Target: VOC domain-containing protein
Target sequence: MTGATEPRDPSDIDSAGQGGGAGQASGTPTVWATLQAQDANALIIYLTETFGFRLTARYDDGDMVAHAELLWPEGAGGLMLGSYREGREWSRRPGTAGTYIVVRDVDALHERARRSGAEIIAALVDTDYGSREFTVKDPEGNLWSFGTYPGTPMP
Starting binder, the first template: MKYGSYSSKDLKLKVGKTVVEITKDIYQKIADAVKELSDDDNTYEGEHDLKDEDGEVKKYRVKANRYKNRKGELMPFIYRAKEVED

The predicted pose of the binder on its target:
């Protein structure tokens, strides 16, 4: 996978991607979180139904998911997800990830998660650092925090 | 029940809280519809008559994402079916 393509010089990329009409710079994420799941099909359904992720690519290997890509609909976030395979150099134990997602309407997402039966382990609250946020534990144990704090812009 | 591939044709499928049968004909209708979605929206919604776990045929609103498989073919990922009440 990653060893097969020679990296490009980043400065050569920029010009084509910066053209623009108003409100337009579309593209896929350049940073992706990766997950390995005990039951990848079930987790993809959960992430789609409960949080609103959008499945955009999926490669199956028999009953396993070899690779899947999900995009966050409000921004440039993405996940790469596959079935856990024990004993590989890249193997990572399912259920150990944590992800923070910036959400425009955190109250609406909280209600969606609640209605879907999600395990909310940190209640929706306003924090002392200017975020309104809550945290969900998914069926495999991964933690998902949703909040309004957008991070610190590049100074 | 099979998930994660469209080889679930003619099999019962649990989508969210609903257990319904997605027959080959219904799957193909949804598969055809997702190919016609615009490039800026990969979500499908449509109503279909589906057989539930009790054998009754009812109208369900079906939701799917359009995704690309390994061969680059546009496929439906059906993730929710919910009964439509009159």
């Amino acid at each position: 996978m990653t060893g097969a393509t020679e990296p490009r010089d980043p400065s050569d990329i920029d010009s084509a991607g910066q053209g623009g009409g108003a409100g337009q710079a579309s593209g896929t994420p350049t940073v992706w979180a990766t997950l390995q799941a005990q039951d990848a099909n079930a987790l993809i359904i959960y992430l789609t139904e409960t949080f609103g992720f959008r499945l955009t690519a999926r490669y199956d290997d028999g009953d396993m998911v070899a690779h899947a890509e999900l995009l966050w609909p409000e921004g440039a976030g993405g996940l790469m997800l596959g079935s856990y395979r024990e004993g590989r150099e890249w193997s990572r134990r399912p259920g150990t990830a944590g992800t923070y997602i910036v959400v425009r309407d955190v109250d609406a997402l909280h209600e969606r998660a609640r209605r879907s039966g999600a395990e909310i382990i940190a209640a929706l609250v306003d924090t002392d650092y200017g975020s309104r946020e809550f945290t969900v534990k998914d069926p495999e144990g991964n933690l998902w925090s949703f909040g309004t704090y957008p991070g610190t812009p590049m100074p | 029940m099979k998930y994660g591939s469209y080889s679930s044709k003619d099999l019962k499928l649990k989508v969210g809280k609903t257990v319904v049968e997605i027959t080959k004909d219904i799957y193909q209708k949804i598969a055809d519809a997702v190919k016609e979605l615009s490039d800026d929206d990969n979500t499908y919604e449509g109503e279909h008559d589906l057989k539930d776990e009790d054998g009754e045929v009812k109208k369900y609103r079906v939701k799917a994402n359009r995704y690309k498989n390994r061969k680059g073919e546009l496929m439906p990922f059906i993730y929710r079916a919910k009964e439509v009440e009159d």

No laboratory measurement stands behind these notes: the structures are modelled, and each effect is called from a structure prediction model's own score for the interface.

## Mutant 1: Y67K, R70Q

Two binder residues change together. Tyr67, on strand 5, lies against target residues Leu55, Thr56, Ala57 and Arg58. Arg70, in the loop that follows, rests on Tyr59, and its side chain hydrogen-bonds to the backbone of Asp60.

The double mutant scores far below the template, which stays unchanged. The model finds no trustworthy placement for it, so new contacts cannot be read. A likely reason is that the pair gives up both an aromatic ring and a positive charge, though their shares cannot be separated.

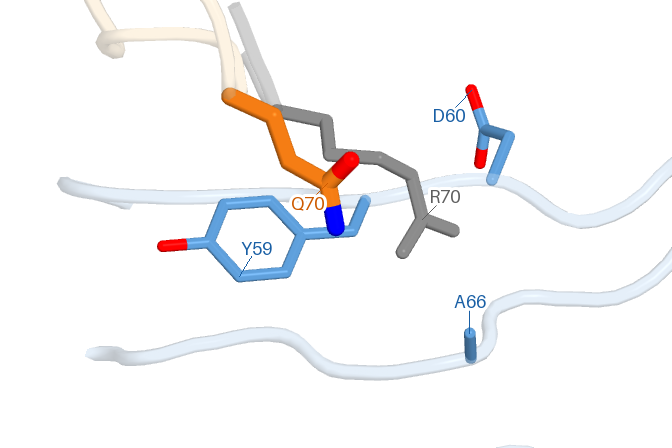
R70Q on the template's pose, near target residues Tyr59, Asp60 and Ala66, with the old side chain gray, the new one orange and the target blue. Only one of the repeated predictions is pictured each time, with dashes for its possible hydrogen bonds; a bond that most other predictions lack is treated as absent in the text.

## Mutant 2: N69M

Asn69 sits near the end of binder strand 5, only grazing the target's Arg58 and Tyr59. The replacement trades a small polar side chain for a longer, nonpolar one.

It is predicted to be strongly damaging, and the template is kept. The mutant's docking is too uncertain to show what Met69 touches. Perhaps a greasy side chain is poorly suited to a spot beside the charged Arg58.

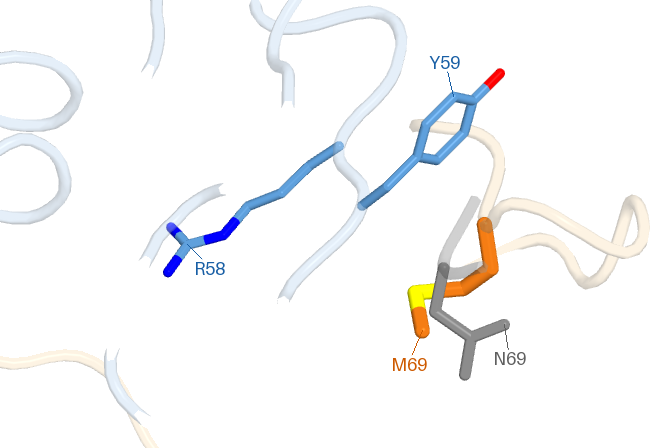
N69M beside target residues Arg58 and Tyr59.

## Mutant 3: Y67I, K68R

Tyr67 is replaced again, this time along with its neighbor. In the template, Tyr67 covers the target's Leu55 to Arg58 stretch, while Lys68 pairs backbone to backbone with Thr56 and Arg58.

Predicted affinity falls, and neither replacement is carried forward. No dependable new contacts emerge. Isoleucine is nonpolar but has no ring, which may leave the strand less well covered; K68R keeps the positive charge, and its own effect is hidden by the pairing.

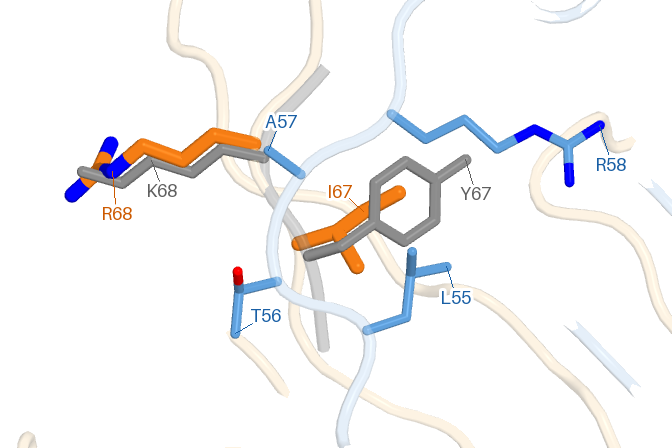
Y67I and K68R against target residues Leu55, Thr56, Ala57 and Arg58.

## Mutant 4: R70M

Here Arg70 changes alone. Its template role is contact with the target's Tyr59 plus a side-chain hydrogen bond to the backbone of Asp60.

The mutant ranks lower than the template, which remains in place. Its predicted position is not firm enough to list contacts for Met70. Methionine is long but uncharged and cannot replace arginine's hydrogen bond, a plausible cause of the loss.

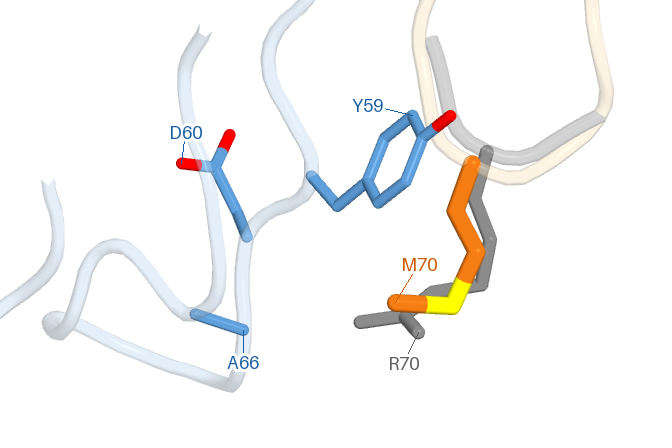
R70M on the template's pose, near target residues Tyr59, Asp60 and Ala66.

## Mutant 5: Y67D

A single replacement puts a short, negatively charged side chain where Tyr67 had spread over Leu55, Thr56, Ala57 and Arg58 of the target.

This comes out behind in the prediction, so Tyr67 stays. How Asp67 would meet the target is left unresolved. Arg58 might seem to invite a negative charge, but aspartate is much smaller than tyrosine and lacks its ring; that lost coverage probably matters more.

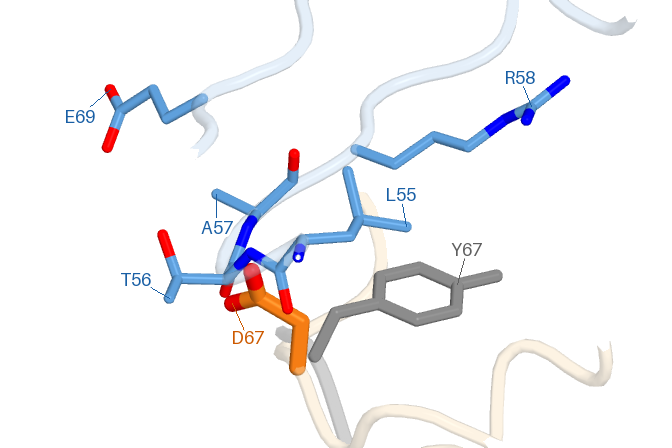
Y67D on the template's pose, with target residues Leu55, Thr56, Ala57, Arg58 and Glu69.

## Mutant 6: Y67M

The same tyrosine, with the same four target neighbors, is now exchanged for methionine, a flexible nonpolar side chain.

Predicted affinity falls sharply, and the template does not change. Again the model commits to no clear binding arrangement. Since methionine is itself nonpolar, greasiness alone seems insufficient here; the missing aromatic ring is the likelier problem.

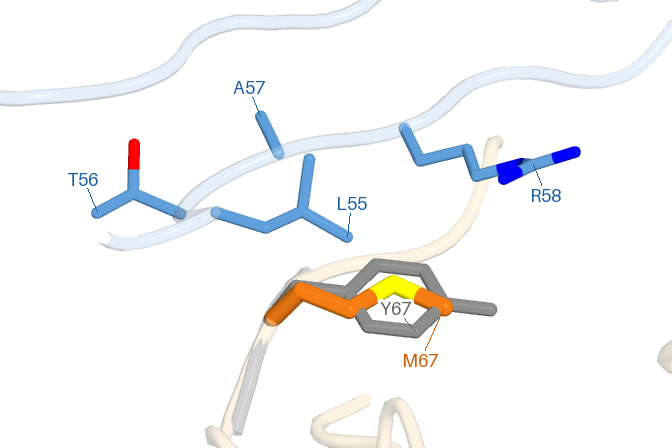
Y67M on the template's pose, over target residues Leu55, Thr56, Ala57 and Arg58.

## Mutant 7: R66K

Arg66, on binder strand 5, makes only marginal contact with the target's Leu55 and Thr56. The replacement preserves its positive charge.

Even so, the mutant scores below the template and is set aside. Lys66 has no reliably placed contacts. With so little touching the target beforehand and the charge unchanged, the contacts do not explain this result.

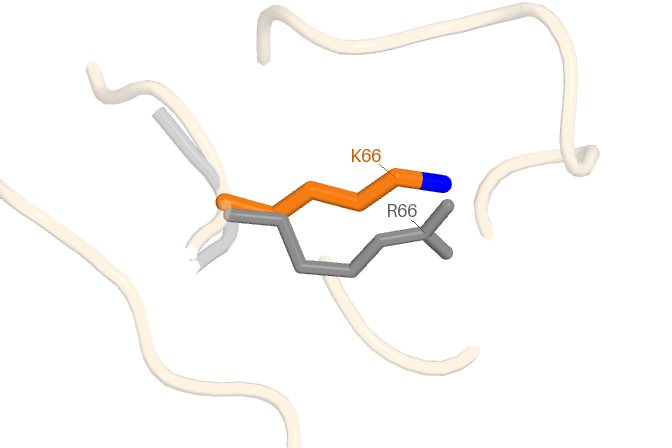
R66K on the binder, with no target residue close enough to be drawn.

## Mutant 8: N69F, R70Y

This pair introduces two aromatic rings side by side. Asn69 had brushed Arg58 and Tyr59 of the target; Arg70 had lain on Tyr59 and hydrogen-bonded through its side chain to the backbone of Asp60.

The combination is predicted to be heavily damaging, and both original residues stay. Where the new rings would settle is unclear. One likely factor is the loss of arginine's positive charge near Asp60, but the bulky replacement at Asn69 may contribute too.

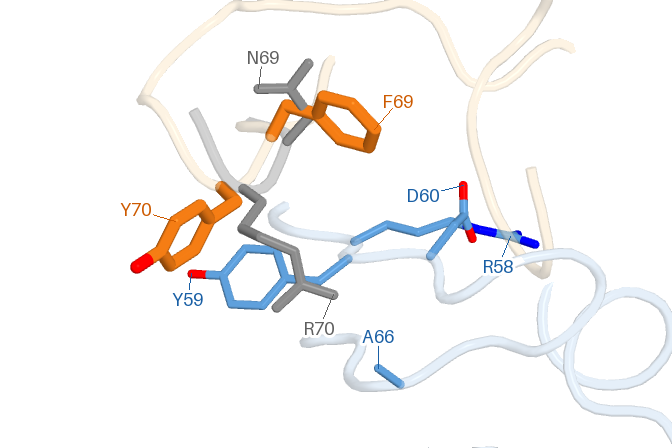
N69F and R70Y on the template's pose, near target residues Arg58, Tyr59, Asp60 and Ala66.

## Mutant 9: N69L

Asn69, with its light contact to the target's Arg58 and Tyr59, is replaced by leucine and nothing else changes.

The mutant falls far behind the template, which is retained. No settled interface is available for comparison. As with N69M, a polar residue has given way to a nonpolar one, and that change may be what this edge of the interface disfavors.

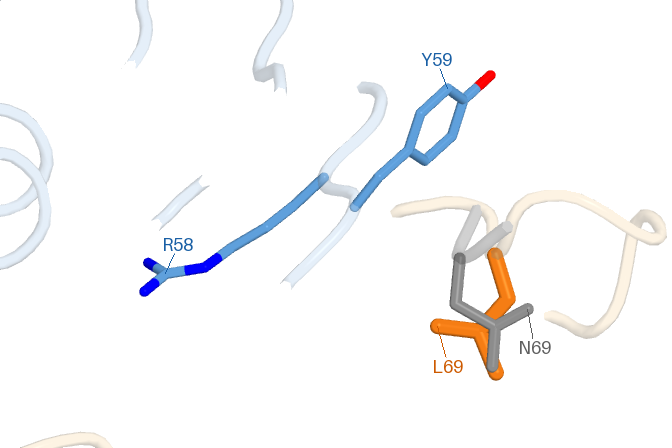
N69L on the template's pose, beside target residues Arg58 and Tyr59.

## Mutant 10: Y79Q

Tyr79, on binder strand 6, sits against Thr48 and Glu49 on a target helix. Glutamine can still form polar interactions but is smaller and has no ring.

The replacement is predicted to be damaging, leaving Tyr79 in the template. The model gives no firm account of what Gln79 contacts. Reduced aromatic coverage of the helix is a reasonable inference.

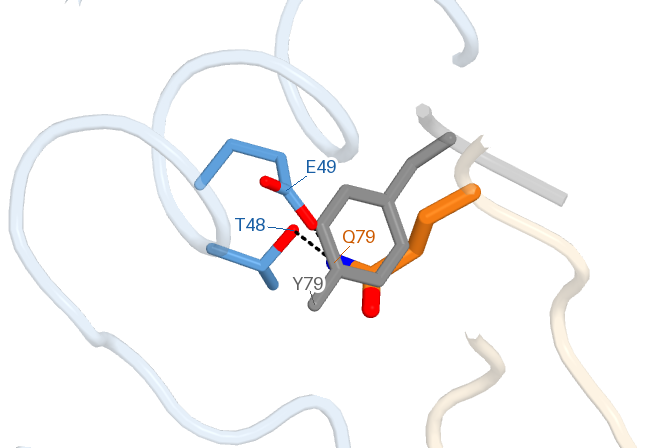
Y79Q facing target residues Thr48 and Glu49.

## Mutant 11: R70N, R80K

Arg70 contacts the target's Tyr59 and the backbone of Asp60, while Arg80, on strand 6, forms a salt bridge with Glu49. The first replacement removes a charge; the second keeps one.

Together they rank lower, and neither enters the template. The new side chains cannot be assigned secure partners. Asparagine is shorter than arginine and neutral, so the change at 70 is a credible source of trouble, but R80K is not cleared.

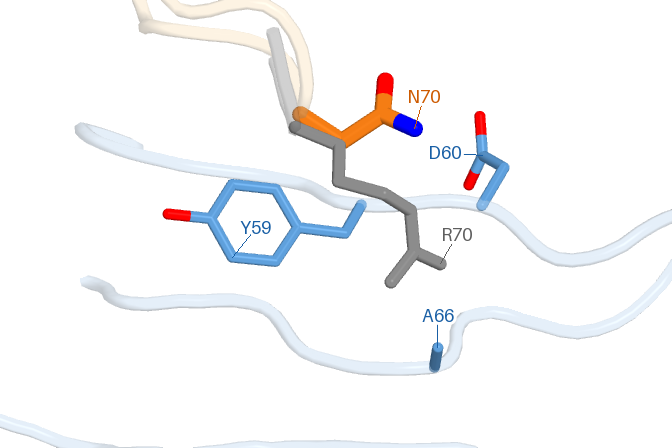
R70N near target residues Tyr59, Asp60 and Ala66.

## Mutant 12: K68R, F77H

K68R returns with a different partner. Lys68 pairs through its backbone with the target's Thr56 and Arg58; Phe77, on strand 6, fits against Ile44, Ile45 and Leu55.

The mutant scores below the template, and both replacements are dropped. Its interface remains poorly defined. Histidine is more polar than phenylalanine and may suit these nonpolar neighbors less well, although K68R could also share the blame.

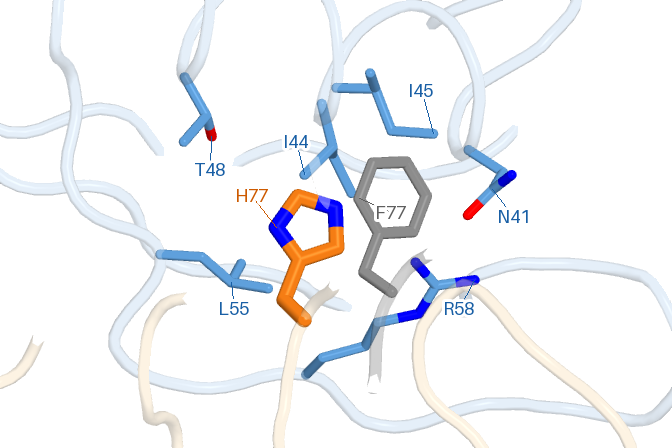
F77H with target residues Asn41, Ile44, Ile45, Thr48, Leu55 and Arg58.

## Mutant 13: N65L

Asn65, on strand 5, touches the target's Arg54 and hydrogen-bonds through its side chain to the backbone of Leu55. Leucine cannot keep that side-chain bond.

The replacement is predicted to be advantageous, and N65L joins the template. Leu65 now lies against Thr48 and Leu55, and nonpolar contact with Leu55 probably helps repay the lost bond. The pose also shifts: Asp39 gains a backbone hydrogen bond to Arg54, Phe77 trades Leu55 for Asn41, Tyr79 trades Thr48 for Ile45, and Tyr67 loses Thr56.

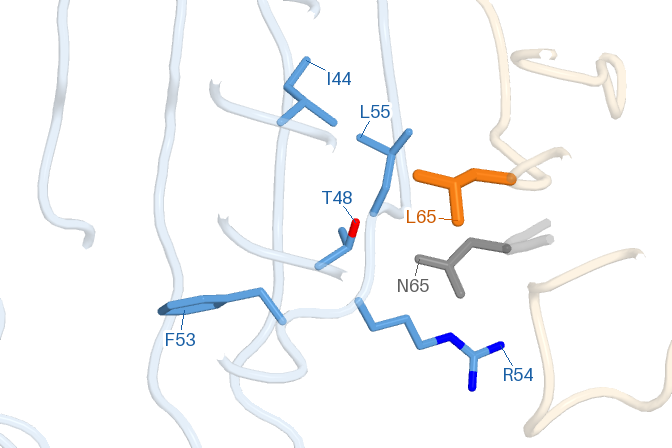
N65L with target residues Ile44, Thr48, Phe53, Arg54 and Leu55.

## Mutant 14: F77M, R80Y

In the updated template, Phe77 contacts the target's Asn41, Ile44 and Ile45, while Arg80 only skims Glu49.

The pair comes out ahead in the prediction, and both replacements are carried forward. Met77 keeps all three of Phe77's partners; Tyr80 has no lasting contact with the target. Methionine's nonpolar character plausibly suits the two isoleucines, but the gain cannot be credited to either replacement alone.

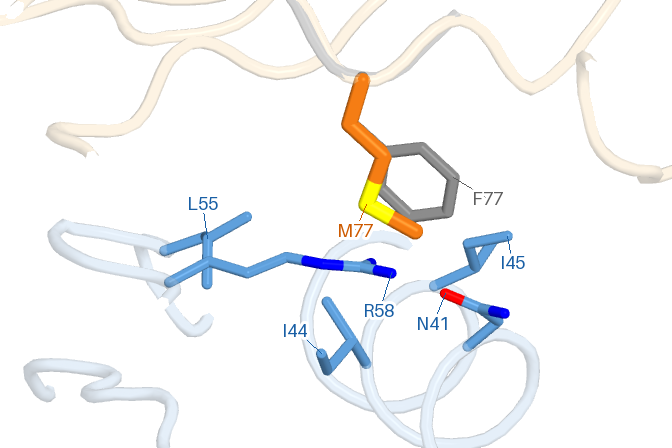
F77M with the old binder laid onto the new pose, near target residues Asn41, Ile44, Ile45, Leu55 and Arg58.

## Mutant 15: L11N, D40N

Leu11, on strand 2, has no steady target contact. Asp40, in a loop, uses its backbone to hydrogen-bond to the target's Arg54.

Predicted affinity rises, so L11N and D40N enter the template. Asn40 preserves the backbone bond, and Asn11 remains away from the target. Unchanged Lys9 gains a salt bridge with Asp63, an attraction between opposite charges that may contribute; the contacts do not show which replacement matters.

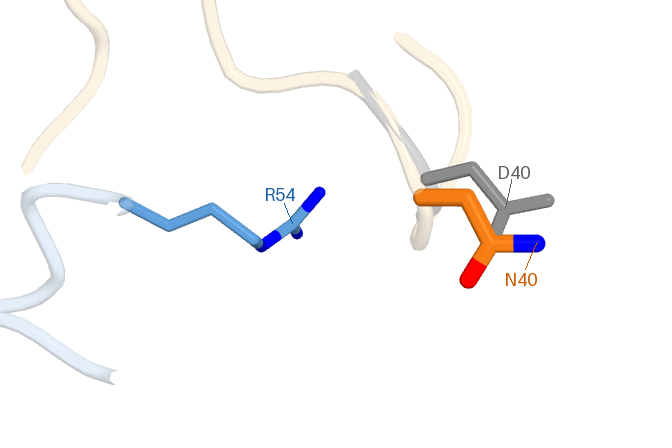
D40N beside target residue Arg54.

## Mutant 16: M77D, Y79W

Met77 lies against the target's Asn41, Ile44 and Ile45. Tyr79 touches Ile45 and Glu49 and also hydrogen-bonds to Glu49.

The double mutant is predicted to be severely damaging, and the template stands. Asp77 forms a salt bridge with Arg58 but leaves its former partners; Trp79 keeps its two neighbors without the hydrogen bond. Tyr3 loses Glu49 while gaining Ala42 and Tyr46, and the Lys9 to Asp63 salt bridge disappears. A charged side chain is probably a poor match for the isoleucines, though Y79W may also do harm.

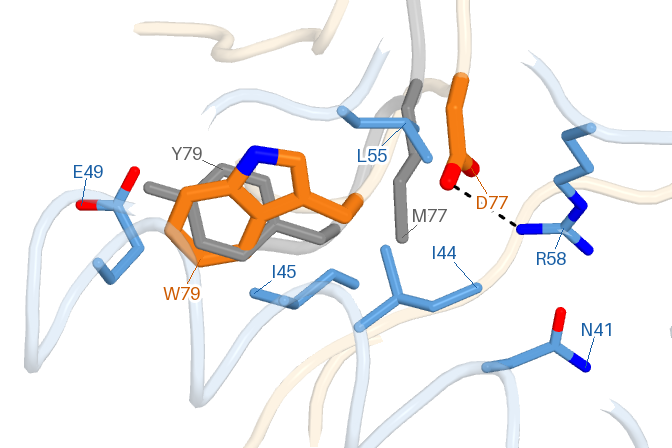
M77D and Y79W with target residues Asn41, Ile44, Ile45, Glu49, Leu55 and Arg58.

## The best design

Mutant 15 is the overall best, carrying N65L, F77M, R80Y, L11N and D40N. It ranks far above the starting binder, with a confidently predicted interface.

Best binder: MKYGSYSSKDNKLKVGKTVVEITKDIYQKIADAVKELSDNDNTYEGEHDLKDEDGEVKKYRVKALRYKNRKGELMPMIYYAKEVED

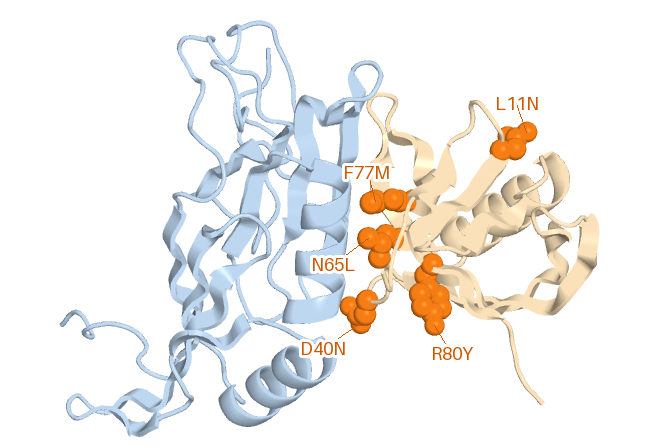
The whole complex, with the target pale blue, the binder pale orange and the side chains changed from the start shown as orange spheres.

## What this target wants from a binder

The predictions favor a binder strand laid along the target's Arg54 to Asp60 stretch, with a second group of side chains against the helix residues from Asn41 to Glu49.

At 67, keep tyrosine: lysine, isoleucine, aspartate and methionine all rank lower, two of them in pairs. At 70, keep arginine, whose charge and hydrogen bond none of the tested replacements fully preserves. Asn69 is best left polar; the nonpolar replacements all fall far behind, although phenylalanine was tried only alongside R70Y.

Leucine at 65 is favored on its own evidence. At 77, a nonpolar side chain facing Ile44 and Ile45 looks preferable to histidine or aspartate, but every test there was paired. Tyrosine at 79 offers both a ring and a hydrogen bond to Glu49; glutamine ranks lower alone, while tryptophan's effect is unresolved.

Arg66 is also worth keeping, for reasons the contacts do not reveal. K68R remains uncertain because it never appears alone. Around the edges, the backbone bonds to Arg54 and the Lys9 to Asp63 salt bridge are features to preserve, as predicted support rather than proven sources of affinity.